The target is an RNA 2',3'-cyclic phosphodiesterase from Terrilactibacillus.

Target sequence: MDSHYFIGIKVPEDVRKELSRRSESLKQHIDYKQWTHSEDFHITLAFLGASDEKTIHTLIDIINKEKIAINPFMIKLEGIGGFGHPEHPRVLYGDIEKNEPLSALKRKIDNSVRSCGFKVESRPYHPHITLTKRWVGPKSGSLNEILQWTEPKPVSWSCNEFMLFRIELNKAPKYNPIEIWPLG

Starting minibinder: MIKDVFIDEEDGIALVELEDGREYYLANEGDPSDIESYTTIIPAKDNAGLTEEEEAELAEQALEYLRENR

A model of the two together, with the target as the first chain:
């Protein structure tokens, strides 16, 4: 069986601390099956799915040769959003403020992965950091109330690199960076 | 009997939960957004493995679930 991969951005310790605080606050009022390990918080740039090692090595070589010309840029973590049902979303996430450097990086990576034969997501890019997945219930309040009680604090940081992750299912943390590219 | 199937596009898996609490992964074999591409069953965490026949049956049942619950 081929391994699964994605390209993404890890977050620094102070961002991990705020995301962990949000998760612990949410757990007091709402129940989900899977909560992101503190060392697994990330922003996804491209899903690659299953791939053999030869194709992955080719992708790495292409990215190395293209030398993506984007300087370090600031990312801002905002509040908490949800995908799916308004009162019991499938996913709760930390919302990322839209910024053009992040969108530009996403586009350049999409070009690289497309050139290796990977399918590229056609939906509009919505950068986010997953906190939890798979609603179980119950809630001890409406979703809006619970999100307000969490009092999410915006945090900004400098993005200086992006990485290729191999997914190691059944481990925690499960996202193993196997290649790292500095920006600039 | 399948209780639920959750597609996790980030991990490239569909998480299959049985009524008895057992969980299995359906691994994606291509485009993570294509429900038809989730074809390979592996056990999640401490669940026991399946025979090849059991894997095929579970994968088909999970796919039927996904088609019915789009």
């Amino acid at each position: 069986m081929d391994s699964h991969y994605f390209i993404g951005i890890k977050v620094p310790e102070d961002v991990r601390k705020e995301l962990s605080r949000r998760s612990e606050s949410l757990k007091q009022h709402i129940d989900y099956k899977q909560w992101t390990h503190s060392e697994d918080f990330h922003i996804t740039l491209a899903f690659l799915g299953a791939s053999d090692e030869k194709t992955i090595h080719t992708l790495i070589d292409i990215i190395n040769k293209e030398k993506i010309a984007i300087n370090p840029f600031m990312i801002k973590l905002e509040g908490i959003g949800g995908f799916g049902h308004p009162e019991h979303p499938r996913v709760l996430y930390g919302d990322i403020e839209k910024n053009e450097p992040l969108s530009a990086l996403k586009r350049k990576i999409d070009n690289s992965v497309r050139s290796c034969g990977f399918k590229v997501e056609s939906r509009p890019y919505h950068p986010h950091i997953t906190l939890t997945k798979r609603w179980v219930g119950p809630k001890s309040g409406s979703l809006n109330e619970i999100l307000q009680w969490t009092e999410p604090k915006p945090v900004s940081w400098s993005c200086n690199e992006f990485m290729l992750f191999r997914i190691e299912l059944n481990k925690a943390p499960k996202y193993n960076p196997i290649e790292i590219w500095p920006l600039g | 009997m399948i209780k639920d199937v959750f597609i996790d596009e980030e991990d490239g898996i569909a998480l299959v939960e049985l009524e008895d609490g057992r969980e299995y992964y359906l691994a994606n074999e291509g485009d993570p957004s294509d429900i038809e591409s989730y074809t390979t069953i592996i056990p999640a965490k401490d669940n026991a493995g399946l025979t090849e026949e059991e894997e095929a049956e579970l994968a088909e049942q999970a796919l039927e679930y996904l088609r019915e619950n789009r």

All structures here, and all verdicts on whether binding rises, falls or holds, are computed rather than measured.

If you tried E23->F + E29->S + K45->R in the binder, what would you anticipate for binding? Binder E23 forms salt bridges with target K33 and R134, E29 grazes target A50, and K45 makes a backbone hydrogen bond to target N170.

Prediction: A decline. No reliable bound arrangement emerges, perhaps because phenylalanine cannot replace the salt bridges. The parent sequence, meaning the best design so far, remains the starting one and changes only when a design improves on it.

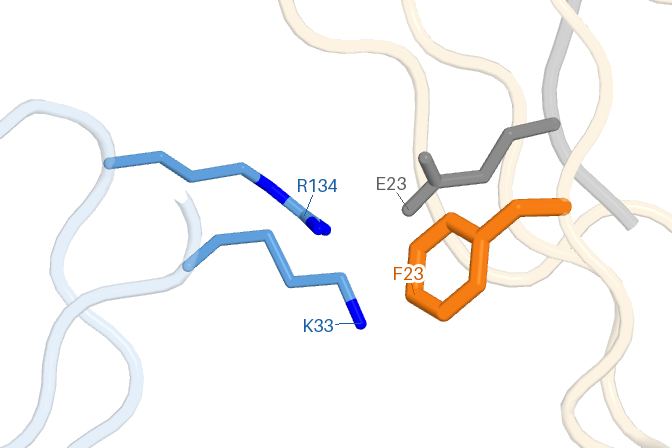
Binder E23->F, with the old side chain in gray, the new one in orange, and target K33 and R134 in blue. Only one of the repeated predictions is pictured each time, with dashes for its possible hydrogen bonds; the text goes by what most predictions agree on, which may be fewer bonds.

How does D11->Q + I13->K + T40->V look for binding? Binder D11 pairs with target K174, hydrogen-bonds to Y175 and rests against I167. Binder I13 and T40 touch target L169 and M1, respectively.

Prediction: Poor; binding deteriorates. The binder's placement becomes uncertain. Losing a salt bridge and putting a charge beside a leucine could both contribute.

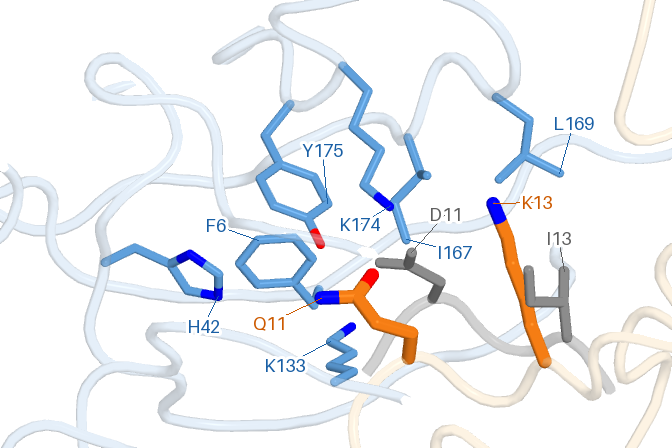
Binder D11->Q + I13->K, overlaid on the parent's pose near target I167, L169, K174 and Y175.

Would E10->Q + L15->M hurt how this binder sticks? Binder E10 lies against target F47 and hydrogen-bonds to H128 and T130, while binder L15 leans on target R134.

Prediction: No, likely no real effect. Q10 keeps the bond to target T130, touches H42 and makes a backbone hydrogen bond to T44, and M15 still meets target R134. The new contacts may offset the lost ones. Neither mutation is kept.

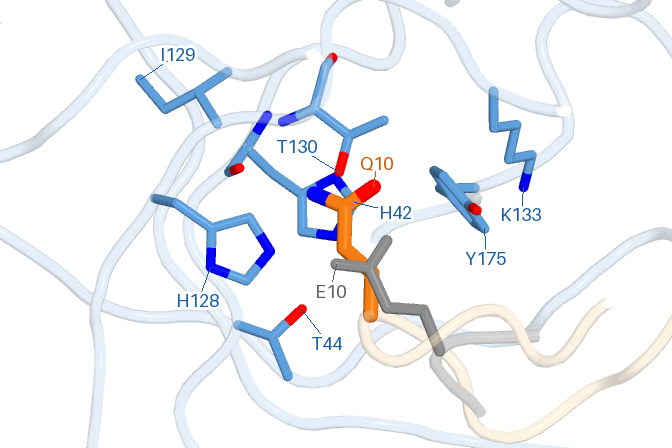
Binder E10->Q among target H42, T44, H128 and T130.

Would E9->F + P32->Y make binding worse or better? Binder E9 pairs with target R123 but sits near the like-charged E121, and binder P32 just brushes target F47.

Prediction: Neither. Both new rings settle against target F47, so the design plausibly trades a salt bridge for nonpolar contact of similar worth. The parent sequence stays.

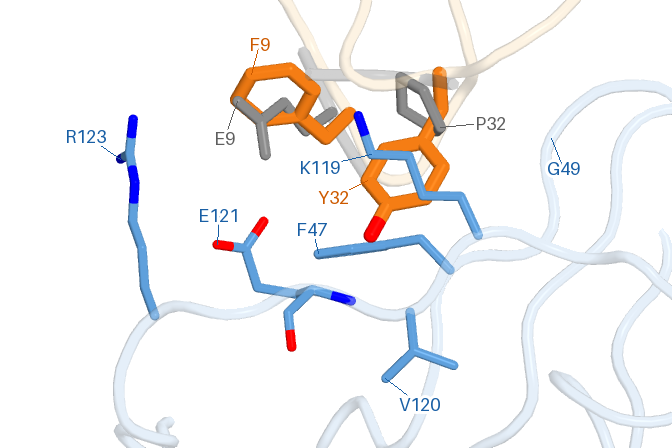
Binder E9->F + P32->Y beside target F47, E121 and R123.

What would you expect from E10->R + D11->N? Binder E10 contacts target F47, H128 and T130, and binder D11 contacts target I167, K174 and Y175.

Prediction: Weaker binding. The design cannot be placed on the target with confidence. Its loop loses both acids and gains a positive charge, which probably suits the nearby target lysines poorly.

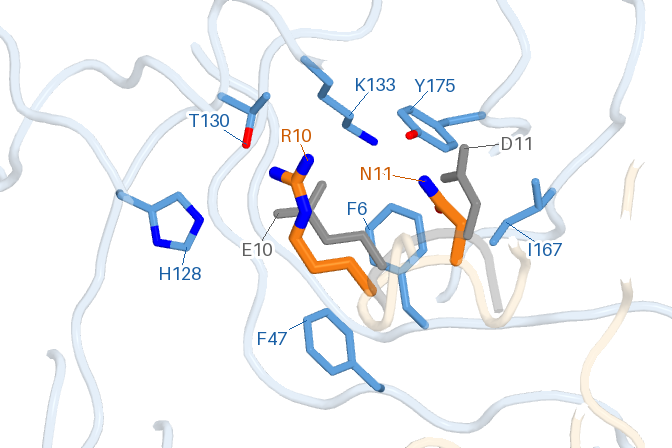
Binder E10->R + D11->N, overlaid on the parent's pose near target H128, T130, K133 and Y175.

How do the prospects look for F6->D + D11->L? The ring of binder F6 lies against target R90, K133 and R134, while D11 bonds with target K174 and Y175.

Prediction: Unfavorable, with binding reduced. No dependable complex forms in the model. Aspartate probably cannot cover those long basic side chains as a ring does, and leucine cannot make D11's polar bonds. Either loss could be responsible.

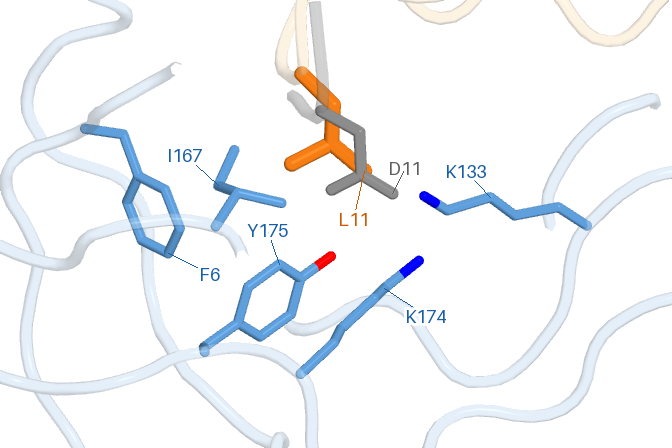
Binder D11->L, overlaid on the parent's pose near target I167, K174 and Y175.

Would E29->Q + I42->M + K45->R loosen the binder's hold? Binder E29 skims target A50, I42 touches target M1, and the backbone of K45 bonds to target N170.

Prediction: No, it should actually help. Q29 lightly meets target D2 and A50, M42 stays against target M1, and R45 has no consistent partner here. Binder D11 also gains contact with target L169, but these small shifts do not clearly explain the improvement. All three mutations enter the parent sequence.

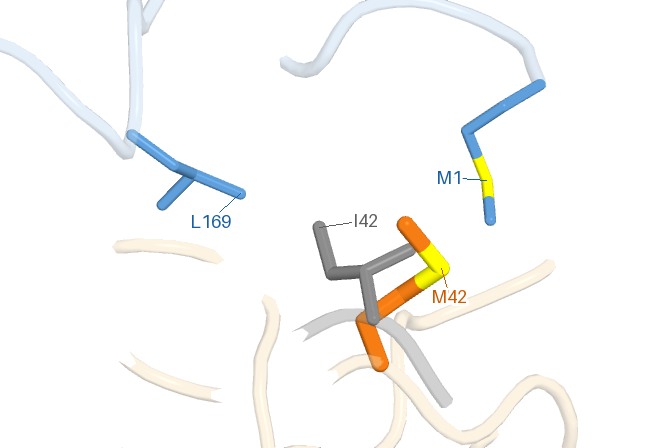
Binder I42->M with target M1 and L169.

Hypothetically, would G12->N + S33->K make this binder worse or better? Binder G12 makes a backbone hydrogen bond to target H4, and S33 only just reaches target K119.

Prediction: Better. N12 keeps the backbone bond and adds contact with target H4 and G49, while binder K33 forms a salt bridge with target E121. Filling space and matching a charge may both help. Both mutations are carried forward.

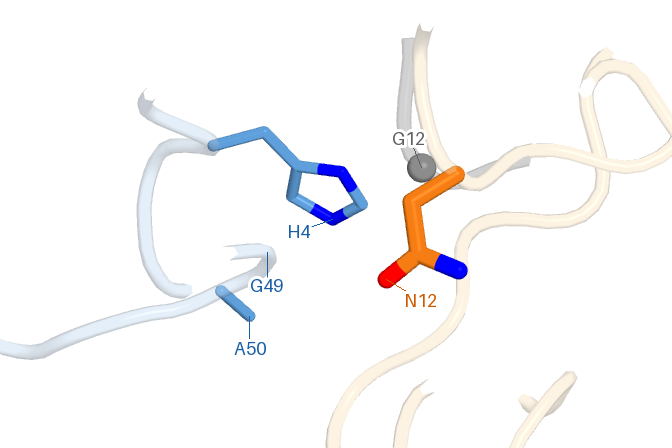
Binder G12->N with target H4, G49 and A50.

If you tried N12->G + S37->D, what outcome would you anticipate? Binder N12 nestles against target H4 and G49, whereas S37 has no lasting contact with the target.

Prediction: A large decline. G12 retains only the backbone bond to target H4, D37 finds no partner, and binder Q29 loses contact with target M1 and D2. Removing the asparagine is a plausible cause, though the added acid may matter too.

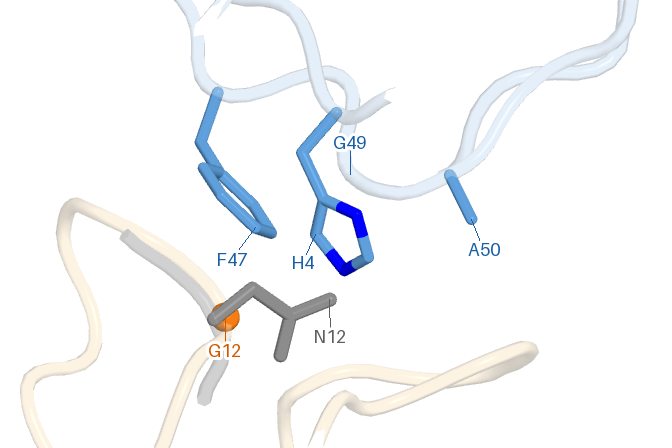
Binder N12->G beside target H4, F47 and G49.

How does S37->D + R45->G look? Binder S37 does not engage the target, while R45, in the current parent sequence, makes a backbone hydrogen bond to target N170.

Prediction: Poor; binding weakens. Neither new residue holds a steady contact. Glycine may loosen the loop that meets N170, but S37->D appears in both this design and the previous one, so it also remains a suspect.

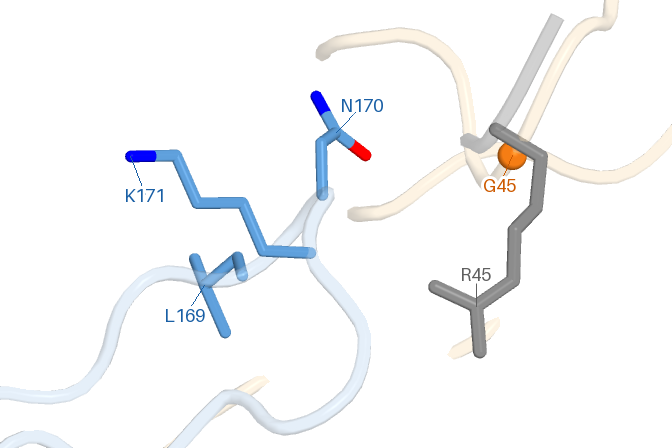
Binder R45->G near target L169, N170 and K171.

Would E23->R + A44->P hurt binding? Binder E23 pairs with target K33 and R134, and A44 has a glancing contact with target N170.

Prediction: Yes, badly. The model yields no trustworthy placement. Arginine likely turns attraction into repulsion at this basic patch, and proline may also strain its loop.

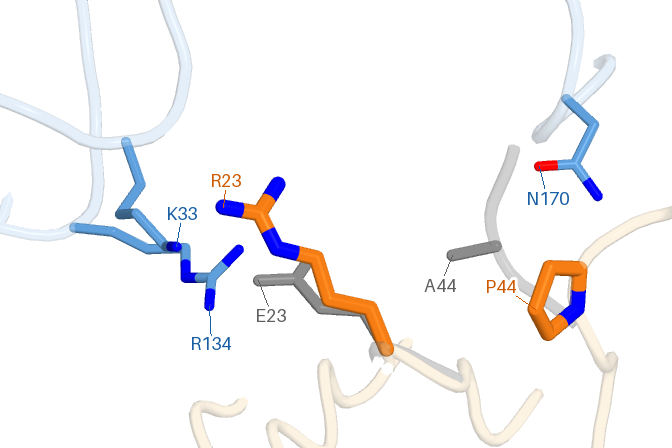
Binder E23->R + A44->P, overlaid on the parent's pose near target K33, R134 and N170.

Would the binder fare worse or better with D11->Q + K33->D? Binder D11 now contacts target H4 as well as I167, K174 and Y175, and binder K33 pairs with target E121.

Prediction: Far worse. Where the binder sits becomes unclear. Both mutations remove salt bridges, and D33 would probably repel target E121.

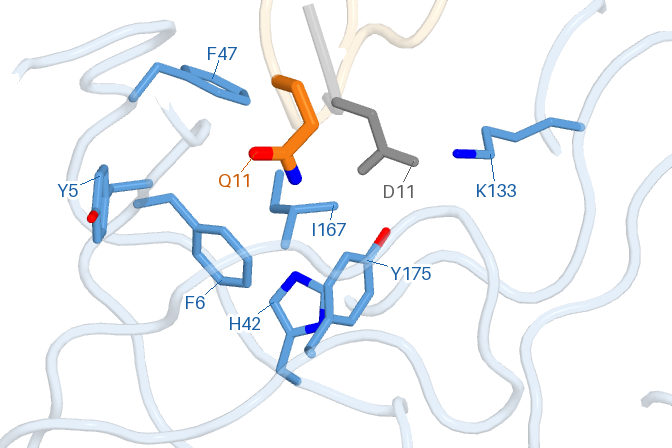
Binder D11->Q among target K133, I167 and Y175.

What would you anticipate from N12->G + T40->H + R45->G? Binder N12 fits against target H4 and G49, T40 touches target M1, and R45 bonds through its backbone to target N170.

Prediction: A decline. H40 still meets target M1 and G45 keeps the backbone bond, so glycine need not break that link. G12, however, scarcely reaches target H4. This again suggests that the asparagine matters, without isolating it.

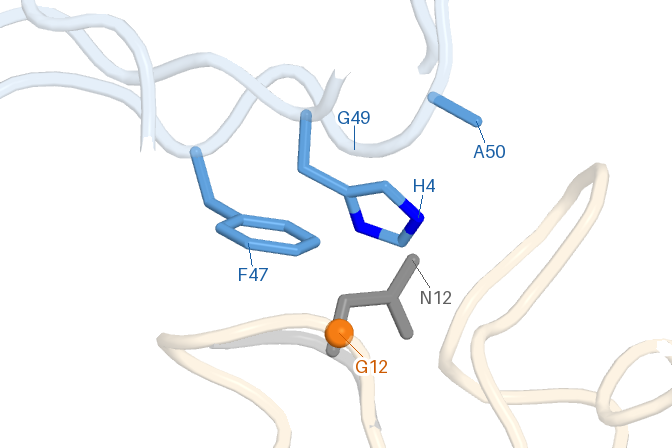
Binder N12->G with target H4, G49 and A50.

How does binding look with D11->E + E23->S? Binder D11 has its bonds to target H4, K174 and Y175, and E23 its salt bridges to target K33 and R134.

Prediction: Very poor; binding falls sharply. No convincing bound structure appears. Glutamate preserves the charge but may be too long for position 11, or the loss of E23's charge may account for the drop.

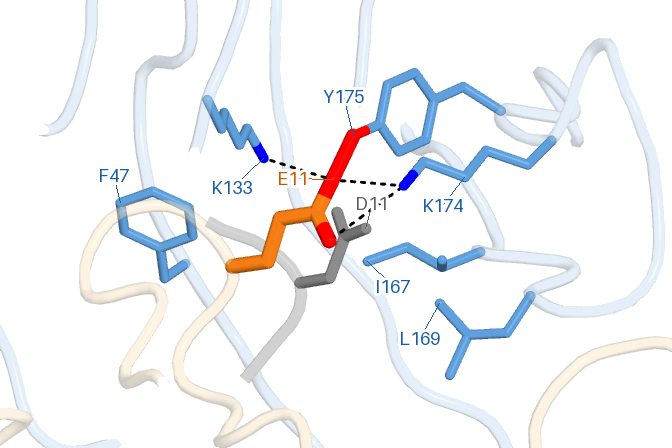
Binder D11->E near target K133, I167, K174 and Y175.

Would D8->T + A27->E harm the binder's grip? Binder D8 forms a salt bridge with target K133, and A27 sits at the fringe of target M1 and H4.

Prediction: Yes, severely. The complex is too uncertain to read contacts from. Threonine gives up the charge pairing, and glutamate may crowd a spot that accommodates alanine.

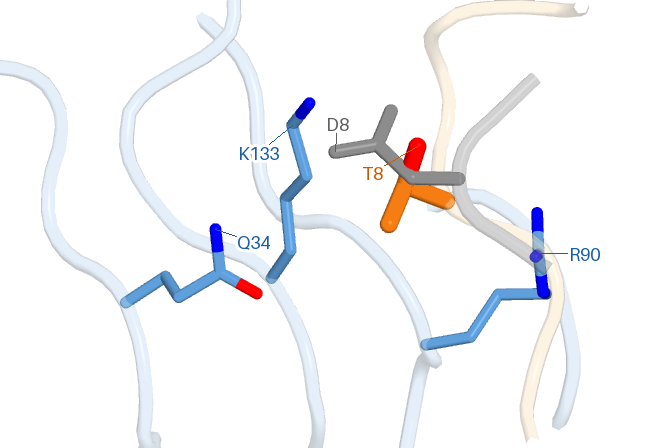
Binder D8->T, overlaid on the parent's pose near target Q34, R90 and K133.

Would L15->V + Q61->E leave binding worse or better? Binder L15 rests on target R134, while Q61, on the helix, makes no regular contact with the target.

Prediction: Better. V15 still touches target R134, E61 remains unengaged, and binder E10 gains close contact with target H42. Valine's preference for strands might steady the sheet, or extra negative charge might suit this basic site, but the contacts do not settle the reason. Both mutations join the parent sequence.

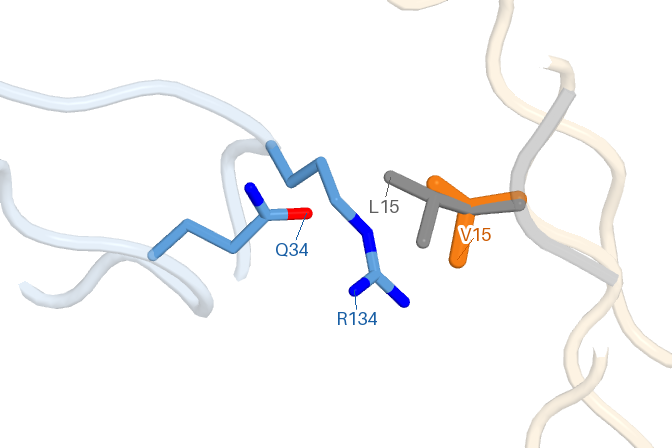
Binder L15->V with target Q34 and R134.

If you tried F6->Y + D31->S, what would you expect? Binder F6 spans target R90, K133 and R134, and D31 forms a salt bridge with target K119.

Prediction: A steep decline. Y6 keeps target R90 and R134 but loses K133, S31 lets go of the target, and binder E10 parts from target H42. The added hydroxyl may shift the ring, though the missing salt bridge is an equally reasonable explanation.

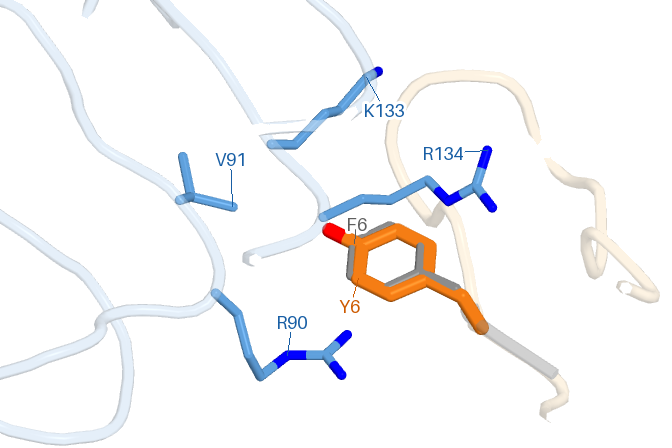
Binder F6->Y among target R90, K133 and R134.

The best design overall carries G12->N + L15->V + E29->Q + S33->K + I42->M + K45->R + Q61->E. It has a confidently modelled interface and is predicted to bind far better than the starting minibinder.

Final sequence: MIKDVFIDEEDNIAVVELEDGREYYLANQGDPKDIESYTTIMPARDNAGLTEEEEAELAEEALEYLRENR

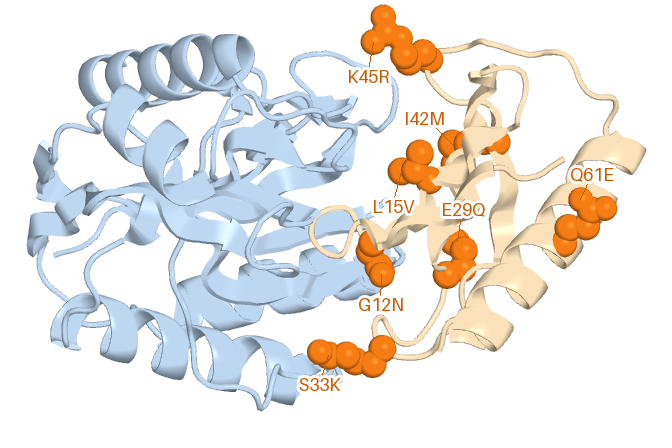
The final complex, with the target in pale blue, the binder in pale orange, and side chains that differ from the start as orange spheres.

So what does this target want from a binder? The predictions favor acids facing its lysines and arginines: binder D8 and E10 at target K133, D11 at target K174, E17 and E23 at the target's K33 and R134 patch, and D31 at target K119. Charge matching is local, since binder K33 supplies a positive partner for target E121.

They also favor close-fitting side chains around those charges: binder F6 across target R90, K133 and R134, a compact V15 at target R134, N12 against target H4 and G49, and hydrophobic I13, Y25 and M42 at target L169. Binder positions 9 and 10 show some latitude, taking phenylalanine and glutamine, respectively, in designs with little predicted change.

The predictions disfavor designs that replace binder F6, D8, D11, E23 or D31, return N12 to glycine, put aspartate at 37, or reverse the charge at 10 or 33. Because these mutations always come with others, their individual costs remain inferences. The favored course is to preserve the charge pairs and the phenylalanine, and to add snug contacts around them.